The target is an aspartyl protease from unclassified Deltaproteobacteria.

Target sequence, possibly a single domain of the protein: MADHPYRLDGELIIISVKLRGKLGSYNGKFVLDTGSSAIIIDHEIASDLGYSAKDGIGFSTVRSAVGKEKGYRLQIESIESLGQKTGSIEVRCHDLKEQGVEGLIGMSFLKQFKWCVDPEKQIISVK

Starting minibinder sequence: RNLVRIRVDDLMAFAKRIAAAFGIEDPEKFDKIWNFLMDRVEDGAEYVDIDLDGVIRLARRVQ

Structure prediction before any mutation:
């Protein structure tokens, strides 16, 4: 069992994420969102990793804890969070400027392992 | 009016064909074409009607 501290942004749980793409990696702070099915990143993060819509593989629309947005689907090299790493994964790229977050980690990632939230200690425990 | 009906699932491939036809390789110019098409998609739609003359005029302007 491993414990991972998290931060609150209002009521939103924020966790550390490492993304890897064509031009290197990005260390971000993403919303843990069981209401989202997907991994969602701001389009400027995709740009920092070396991607644009030209690299996209399709149209995307997502519903999440922060709203609905149009964008594109993109395959990146890896994502790592909560001690778990997934390679060659699809993310959804959207303009998240109005929502004020860098990205969201949804159930497609979270369902892969057992985890629990301890609000008193502000940790996520992973088995 | 010269509308073409395109499956939303095919919209990215359509955008890439337009860009290729006009020799558009710059990511920022591609973004303009993509945003033009993406903005036409209605919530929950399986198809989008695209003003073909409109997208061609845009592609010529950015090439």
């Amino acid at each position: 069992m491993a414990d991972h501290p998290y931060r609150l942004d209002g009521e939103l749980i924020i966790i550390s994420v490492k993304l890897r793409g064509k031009l290197g990696s990005y260390n971000g702070k993403f919303v843990l969102d069981t209401g989202s099915s997907a991994i969602i990143i701001d389009h400027e993060i995709a740009s920092d990793l070396g991607y644009s819509a030209k690299d996209g593989i399709g149209f995307s629309t997502v519903r999440s804890a922060v709203g609905k947005e149009k964008g594109y689907r993109l395959q990146i090299e890896s994502i790592e969070s909560l001690g778990q790493k997934t390679g060659s994964i699809e993310v959804r790229c959207h303009d998240l400027k109005e929502q004020g977050v860098e990205g969201l980690i949804g159930m497609s990632f979270l369902k892969q392992f057992k985890w629990c939230v301890d609000p008193e200690k502000q940790i996520i425990s992973v088995k | 009016r010269n509308l073409v009906r395109i499956r939303v699932d095919d919209l990215m491939a359509f955008a890439k064909r337009i860009a290729a036809a006009f020799g558009i390789e710059d990511p920022e110019k591609f973004d303009k074409i993509w945003n033009f098409l993406m903005d036409r998609v209605e919530d929950g739609a399986e198809y989008v009607d695209i003003d073909l003359d409109g997208v061609i005029r845009l592609a010529r302007r950015v090439q």

All structures and binding outcomes described here come from computation, not from experiment.

Trial 1 puts glutamate in place of Lys16, a residue in the binder's first helix that hydrogen-bonds to the backbone of target Gly56. Predicted affinity is much lower, and the variant cannot be placed reliably on the target. Lysine can donate a hydrogen bond to a backbone carbonyl and a carboxylate cannot, which may explain the loss. The starting design remains the incumbent, the best design so far, on which each trial builds.

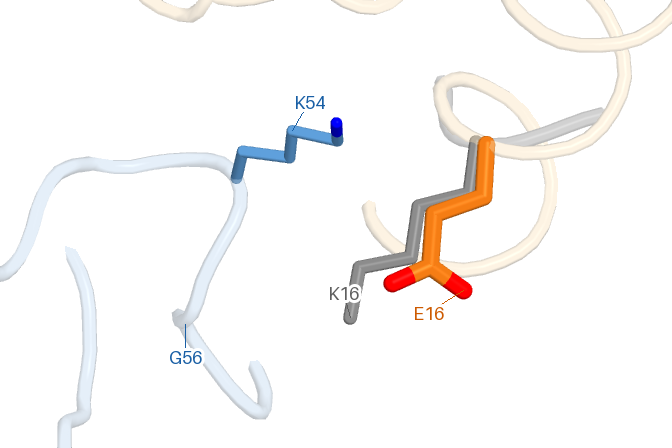
Glutamate in place of Lys16, overlaid on the earlier pose, with the old side chain gray, the new one orange, and target Lys54 and Gly56 blue. In every panel, a dashed line is a polar contact in that particular model; some don't hold up in repeat predictions, and the text doesn't count them.

Trial 2 combines isoleucine in place of Met12 with glutamine in place of Glu25. Met12, in the first helix, lies against target Gly56, Ile57 and Gly58, while the loop residue Glu25 makes a backbone hydrogen bond to target Lys54. The pair is expected to hurt and is dropped. Gln25 keeps the hydrogen bond, but Ile12 reaches only the glycines. The shorter, branched side chain is the likelier cause, though the mutations are not separated.

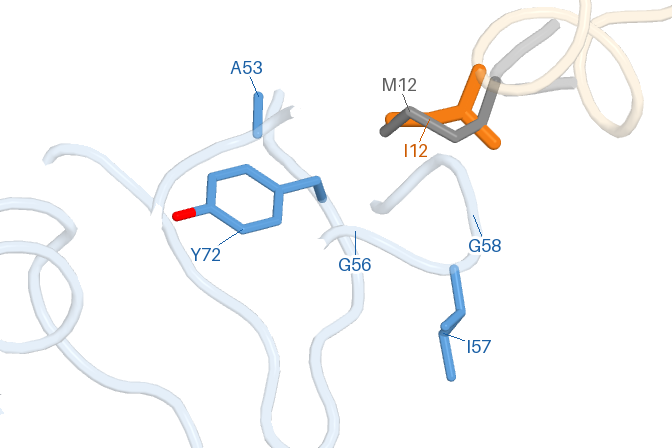
Isoleucine in place of Met12, with target Ala53, Gly56, Ile57, Gly58 and Tyr72.

Trial 3 changes the second helix, with leucine in place of Pro27 and arginine in place of Met38. Pro27 only grazes target Ser52, whereas Met38 rests on target Phe59, Lys70 and Gly71. The combination is predicted to be strongly deleterious, and the incumbent stands. No dependable complex emerges. A positive charge beside Lys70 could be unfavorable, but losing the proline might also alter the helix.

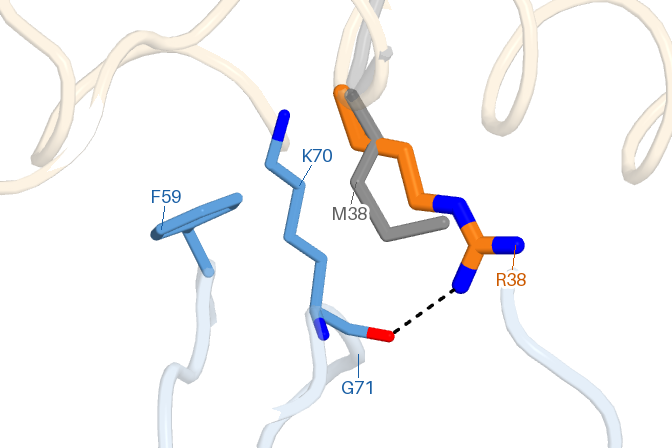
Arginine in place of Met38, with target Phe59, Lys70 and Gly71.

Trial 4 has tyrosine in place of Phe30 and alanine in place of Val41. From the second helix, Phe30 contacts target Ala53 and Lys54. Val41, in a loop, touches target Phe59 and makes a backbone hydrogen bond to target Lys70. Predicted affinity is far lower, so neither mutation is kept. The binding mode becomes uncertain, perhaps because the added hydroxyl fits poorly or because alanine covers less of Phe59.

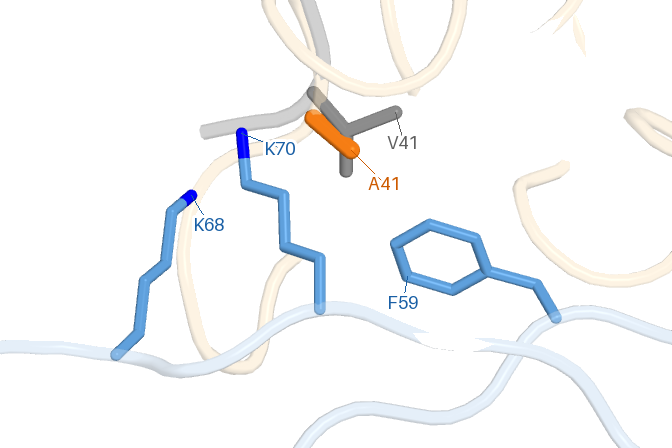
Alanine in place of Val41, with target Phe59, Lys68 and Lys70.

Trial 5 introduces histidine in place of Met12, serine in place of Asp31, phenylalanine in place of Trp34 and tyrosine in place of Met38. Met12 covers target Gly56 through Gly58. Along the second helix, Asp31 brushes target Ser52 and Ala53, Trp34 meets target Ala53, Phe59 and Tyr72, and Met38 meets target Phe59, Lys70 and Gly71. The set is expected to hurt badly and is discarded. It yields no trustworthy placement, plausibly because so much of the nonpolar face is reshaped at once.

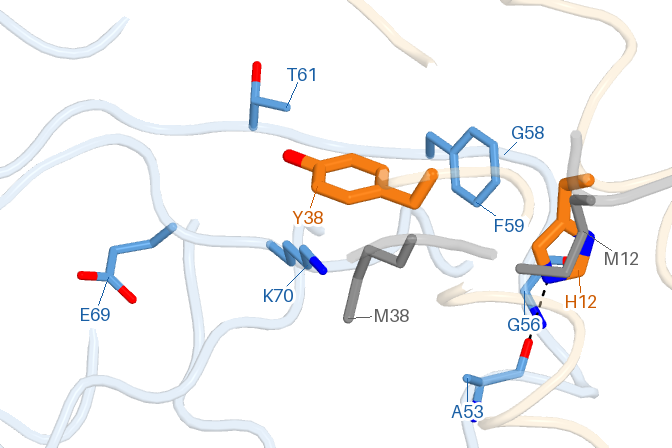
Tyrosine in place of Met38 and histidine in place of Met12, with target residues including Gly56, Gly58, Phe59 and Lys70.

Trial 6 tests glutamate in place of Phe30, whose ring sits against target Ala53 and Lys54. This mutation is predicted to be highly deleterious and is not retained. No convincing bound arrangement is found. A nearby lysine does not guarantee a useful salt bridge: its side chain is largely hydrocarbon, and the ring probably exploits that nonpolar surface.

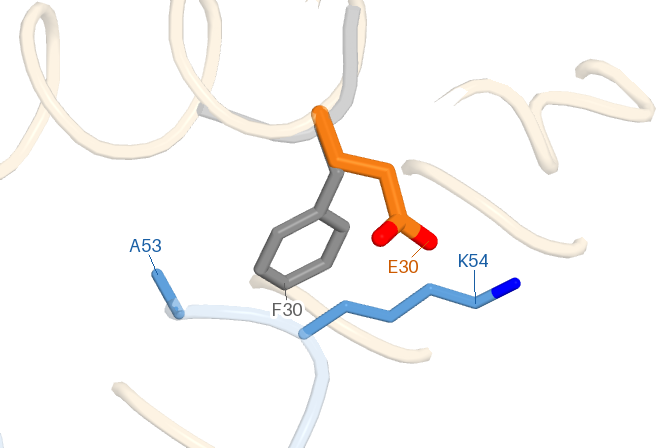
Glutamate in place of Phe30, overlaid on the earlier pose beside target Ala53 and Lys54.

Trial 7 puts isoleucine in place of Phe30, at the same contact with target Ala53 and Lys54. Predicted affinity is much lower, leaving the incumbent unchanged. The binder's position is again unresolved. Since isoleucine is nonpolar too, hydrophobicity alone seems insufficient, and the reach or flatness of the ring probably matters.

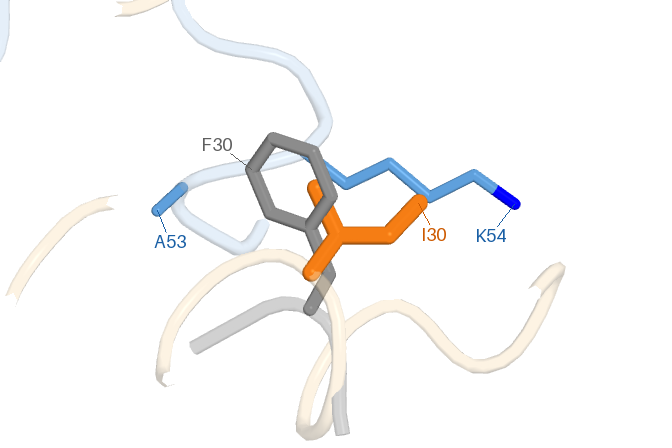
Isoleucine in place of Phe30, overlaid on the earlier pose beside target Ala53 and Lys54.

Trial 8 pairs tyrosine in place of Met12 with aspartate in place of Phe30. The old residues contact target Gly56 through Gly58 and target Ala53 and Lys54, respectively. Together the mutations are expected to hurt greatly, and both are set aside. There is no reliable structure to inspect. By analogy with glutamate, Asp30 could account for the loss, so little can be concluded about Tyr12.

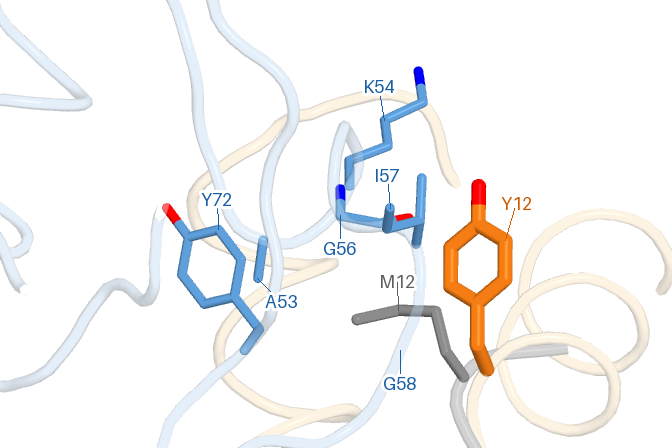
Tyrosine in place of Met12, overlaid on the earlier pose near target Gly56, Ile57, Gly58 and Tyr72.

Trial 9 tests isoleucine in place of Met38, the second-helix residue lying on target Phe59, Lys70 and Gly71. Predicted affinity is higher, and this variant becomes the incumbent. Ile38 gives up Gly71 but stays against Phe59 and Lys70, and it gains a backbone hydrogen bond to Lys70. A compact nonpolar side chain may let the main chain approach more closely. That would fit the poor predictions with the larger arginine and tyrosine, although both came with other mutations.

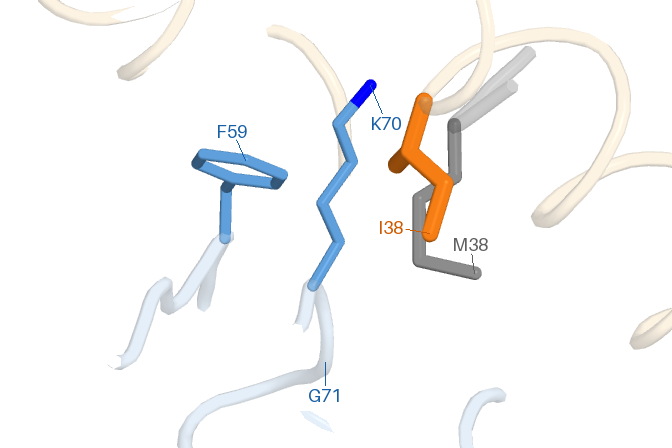
Isoleucine in place of Met38, with target Phe59, Lys70 and Gly71.

Trial 10 has tyrosine in place of Glu42, a loop residue in marginal contact with target Lys68. The mutation is predicted to be roughly neutral and is not adopted. Tyr42 finds no lasting partner on the target, and binder Asp43 loses its packing against Lys68. This edge of the interface appears to tolerate some change.

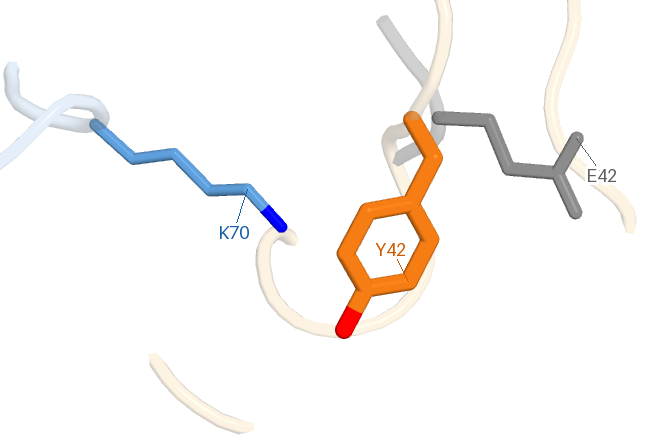
Tyrosine in place of Glu42, with target Lys70.

Trial 11 combines arginine in place of Ile18 with threonine in place of Asp31. Ile18, in the first helix, has no persistent target contact, and Asp31 lightly touches target Ser52 and Ala53. The pair is expected to help, and both join Ile38 in the incumbent. Arg18 does not engage the target, and Thr31 touches the same residues just as lightly. Elsewhere, binder Glu25 recovers the backbone hydrogen bond to target Lys54 seen in the starting design. The benefit may be indirect and cannot be assigned to either mutation.

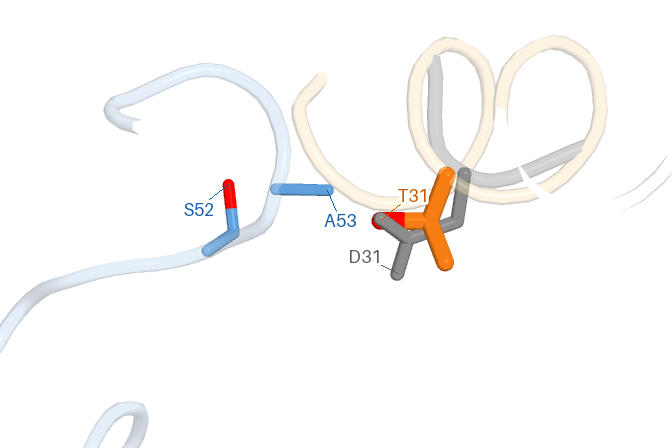
Threonine in place of Asp31, with target Ser52 and Ala53.

Trial 12 puts phenylalanine in place of Met12, which runs along target Gly56, Ile57 and Gly58. The change is predicted to be strongly deleterious, so methionine stays. The variant has no well-defined position on the target. Glycines bring the target's backbone right to the surface, and a rigid ring may follow that surface less well than a flexible chain.

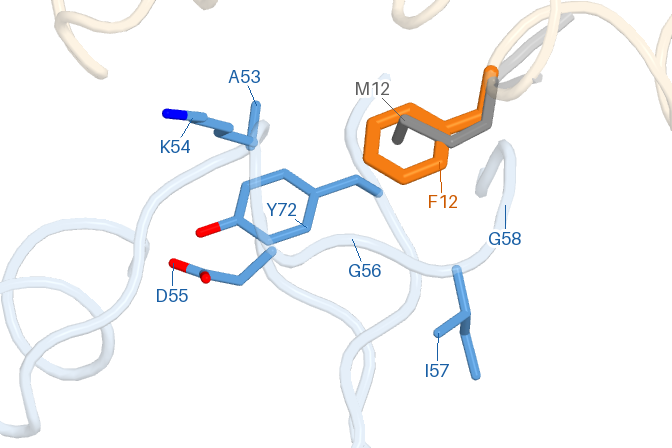
Phenylalanine in place of Met12, overlaid on the earlier pose near target Ala53 through Gly58 and Tyr72.

Trial 13 introduces glutamine in place of Arg17, histidine in place of Phe22, glutamate in place of Lys32 and proline in place of Glu42. The first three are helical residues without stable target contacts, and Glu42 skims target Lys68. The set is predicted to be beneficial, and all four enter the incumbent. None of the new residues holds a target contact. The binder also loses a backbone hydrogen bond from Asp39 to target Lys70 and a salt bridge from Asp43 to target Arg63, so the contacts do not explain the gain. Proline might stiffen the loop, but its effect is not isolated.

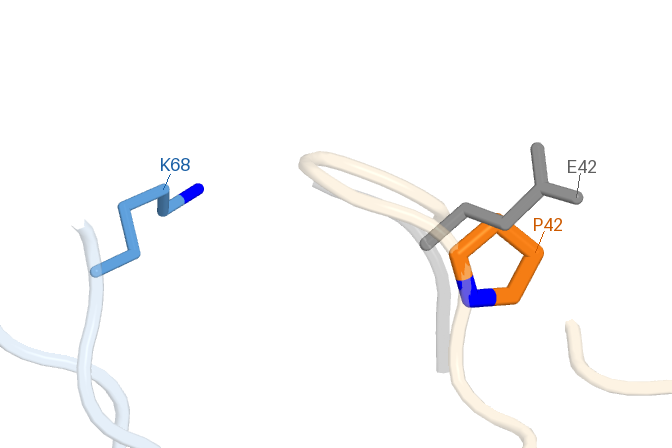
Proline in place of Glu42, with target Lys68.

Trial 14 introduces arginine in place of Met12, glutamate in place of Lys16, alanine in place of Glu25 and methionine in place of Gly44. Met12 covers target Gly56 through Gly58, Lys16 and Glu25 hydrogen-bond to target Gly56 and Lys54 respectively, and the loop residue Gly44 just reaches target Lys68. Predicted affinity is far lower, and the incumbent holds. No credible complex results. Glu16 was already unfavorable alone in the starting design and may be sufficient here.

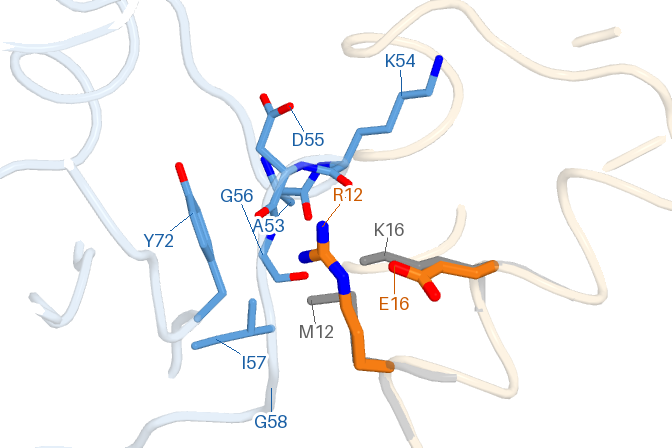
Arginine in place of Met12 and glutamate in place of Lys16, overlaid on the earlier pose near target Ala53 through Gly58 and Tyr72.

Trial 15 tests histidine in place of Arg5, which sits in the binder's first strand without a sustained target contact. Predicted affinity is about the same, and arginine is retained. His5 does not engage the target either, which probably explains why the exchange matters so little.

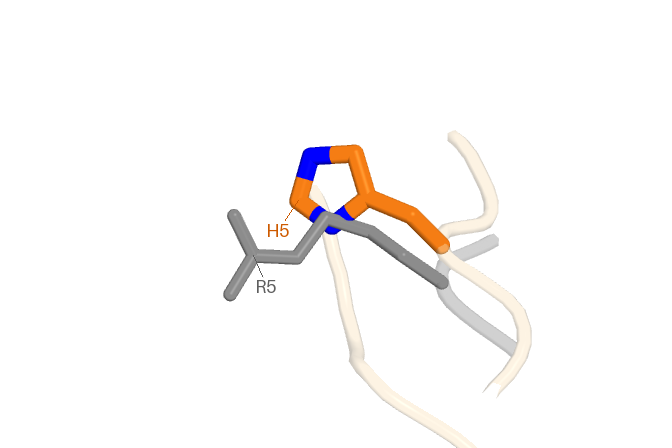
Histidine in place of Arg5, with no target residue near enough to be drawn.

Trial 16 has leucine in place of Met12, the first-helix contact with target Gly56, Ile57 and Gly58. It is expected to hurt severely and is not carried forward. Leu12 touches the same residues. Farther away, binder Ile38 loses its backbone hydrogen bond to target Lys70, while binder Val41 gains packing against that lysine. A branched side chain may shift how the whole binder sits, so a mutation that preserves its own contacts can still be costly.

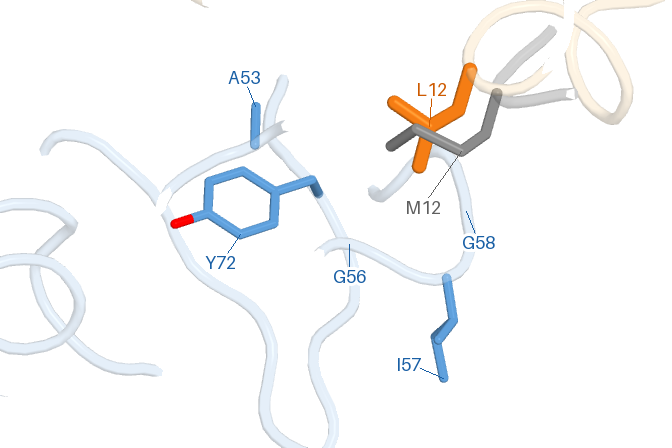
Leucine in place of Met12, with target Ala53, Gly56, Ile57, Gly58 and Tyr72.

Trial 17 combines histidine in place of Met12, leucine in place of Lys16, tryptophan in place of Glu25 and isoleucine in place of Trp34. Met12 lies on target Gly56 through Gly58, Lys16 and Glu25 hydrogen-bond to target Gly56 and Lys54, and Trp34 contacts target Ala53, Phe59 and Tyr72. The combination is predicted to be highly deleterious and is dropped. Its bound geometry is uncertain. Losing the lysine's amino group, the large indole or the methionine could each contribute.

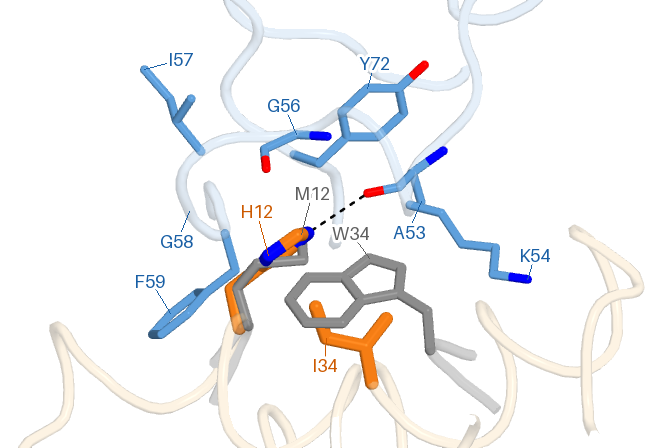
Histidine in place of Met12 and isoleucine in place of Trp34, with target residues including Ala53, Gly56, Phe59 and Tyr72.

Trial 18 puts glutamate in place of Met12, against target Gly56 through Gly58. Predicted affinity is much lower, and the incumbent remains. The binder cannot be positioned with any certainty. Glutamate is flexible and near methionine in length, so the likely difficulty is burying a charge against the target's backbone.

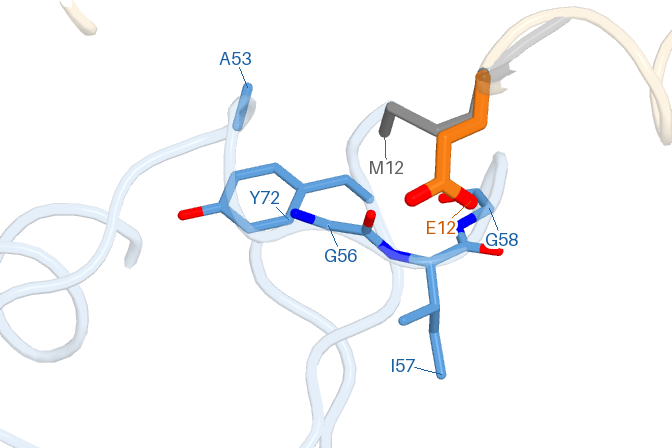
Glutamate in place of Met12, overlaid on the earlier pose near target Ala53, Gly56, Ile57, Gly58 and Tyr72.

Trial 19 pairs tryptophan in place of Met12 with tryptophan in place of Val41. Met12 contacts target Gly56 through Gly58, and Val41 touches target Phe59 and makes a backbone hydrogen bond to target Lys70. The pair is expected to hurt greatly, and neither is kept. No reliable binding mode appears. Either indole could be too bulky for its site.

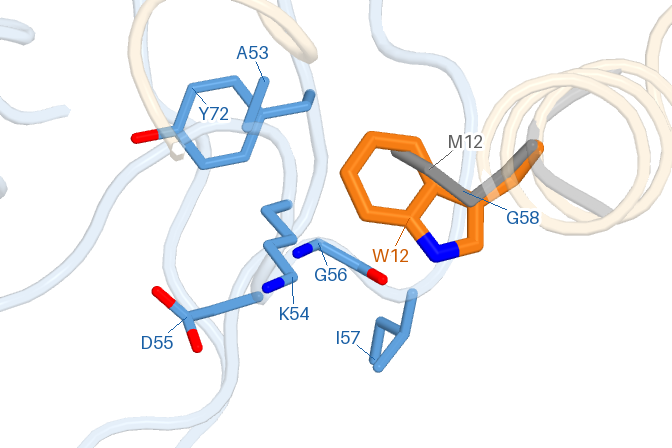
Tryptophan in place of Met12, overlaid on the earlier pose near target Ala53 through Gly58 and Tyr72.

The best design overall is the incumbent from trial 13, whose predicted affinity is far higher than that of the starting design and whose interface is modelled with confidence. It carries Ile38 from trial 9, Arg18 and Thr31 from trial 11, and Gln17, His22, Glu32 and Pro42 from trial 13.

Final sequence: RNLVRIRVDDLMAFAKQRAAAHGIEDPEKFTEIWNFLIDRVPDGAEYVDIDLDGVIRLARRVQ

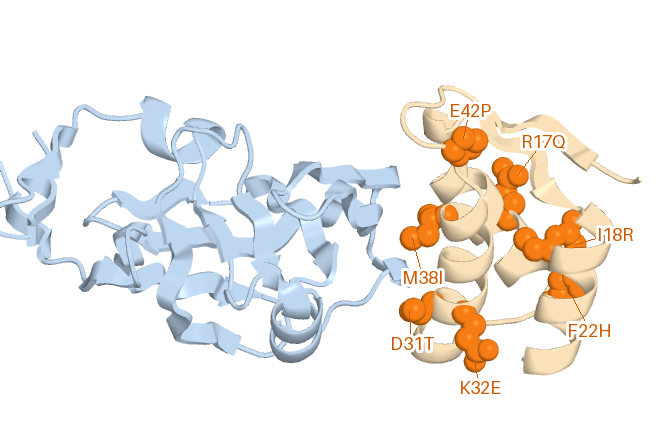
The whole final complex, with the target pale blue, the binder pale orange and the side chains that differ from the start as orange spheres.

The predictions favor a binder that lays a closely fitted nonpolar face over target Ala53, Lys54, Gly56 through Phe59, Lys70 and Tyr72. At binder position 12 they favor methionine, apparently because it is flexible, unbranched and uncharged. Position 30 does best with phenylalanine against target Ala53 and Lys54. Around target Phe59, the binder presents Val8, Trp34, Ile38 and Val41. The compact isoleucine at 38 is the only mutation predicted to help when tested alone. The case for the other three rests mainly on their contacts, since Val8 is never varied and Trp34 and Val41 change only alongside other residues.

Among the polar contacts, the predictions favor lysine at binder position 16, donating a hydrogen bond to the backbone of target Gly56. The best design also has backbone hydrogen bonds from Glu25 to target Lys54 and from Ile38 and Val41 to target Lys70, with Asp43 resting against target Lys68.

The clearest changes to avoid, by these predictions, are leucine, phenylalanine or glutamate at binder position 12, glutamate at 16, and glutamate or isoleucine at 30. Replacing several central contacts at once also fares poorly. Positions with little or no target contact offer more freedom, and combinations of mutations there can raise predicted affinity without adding contacts of their own.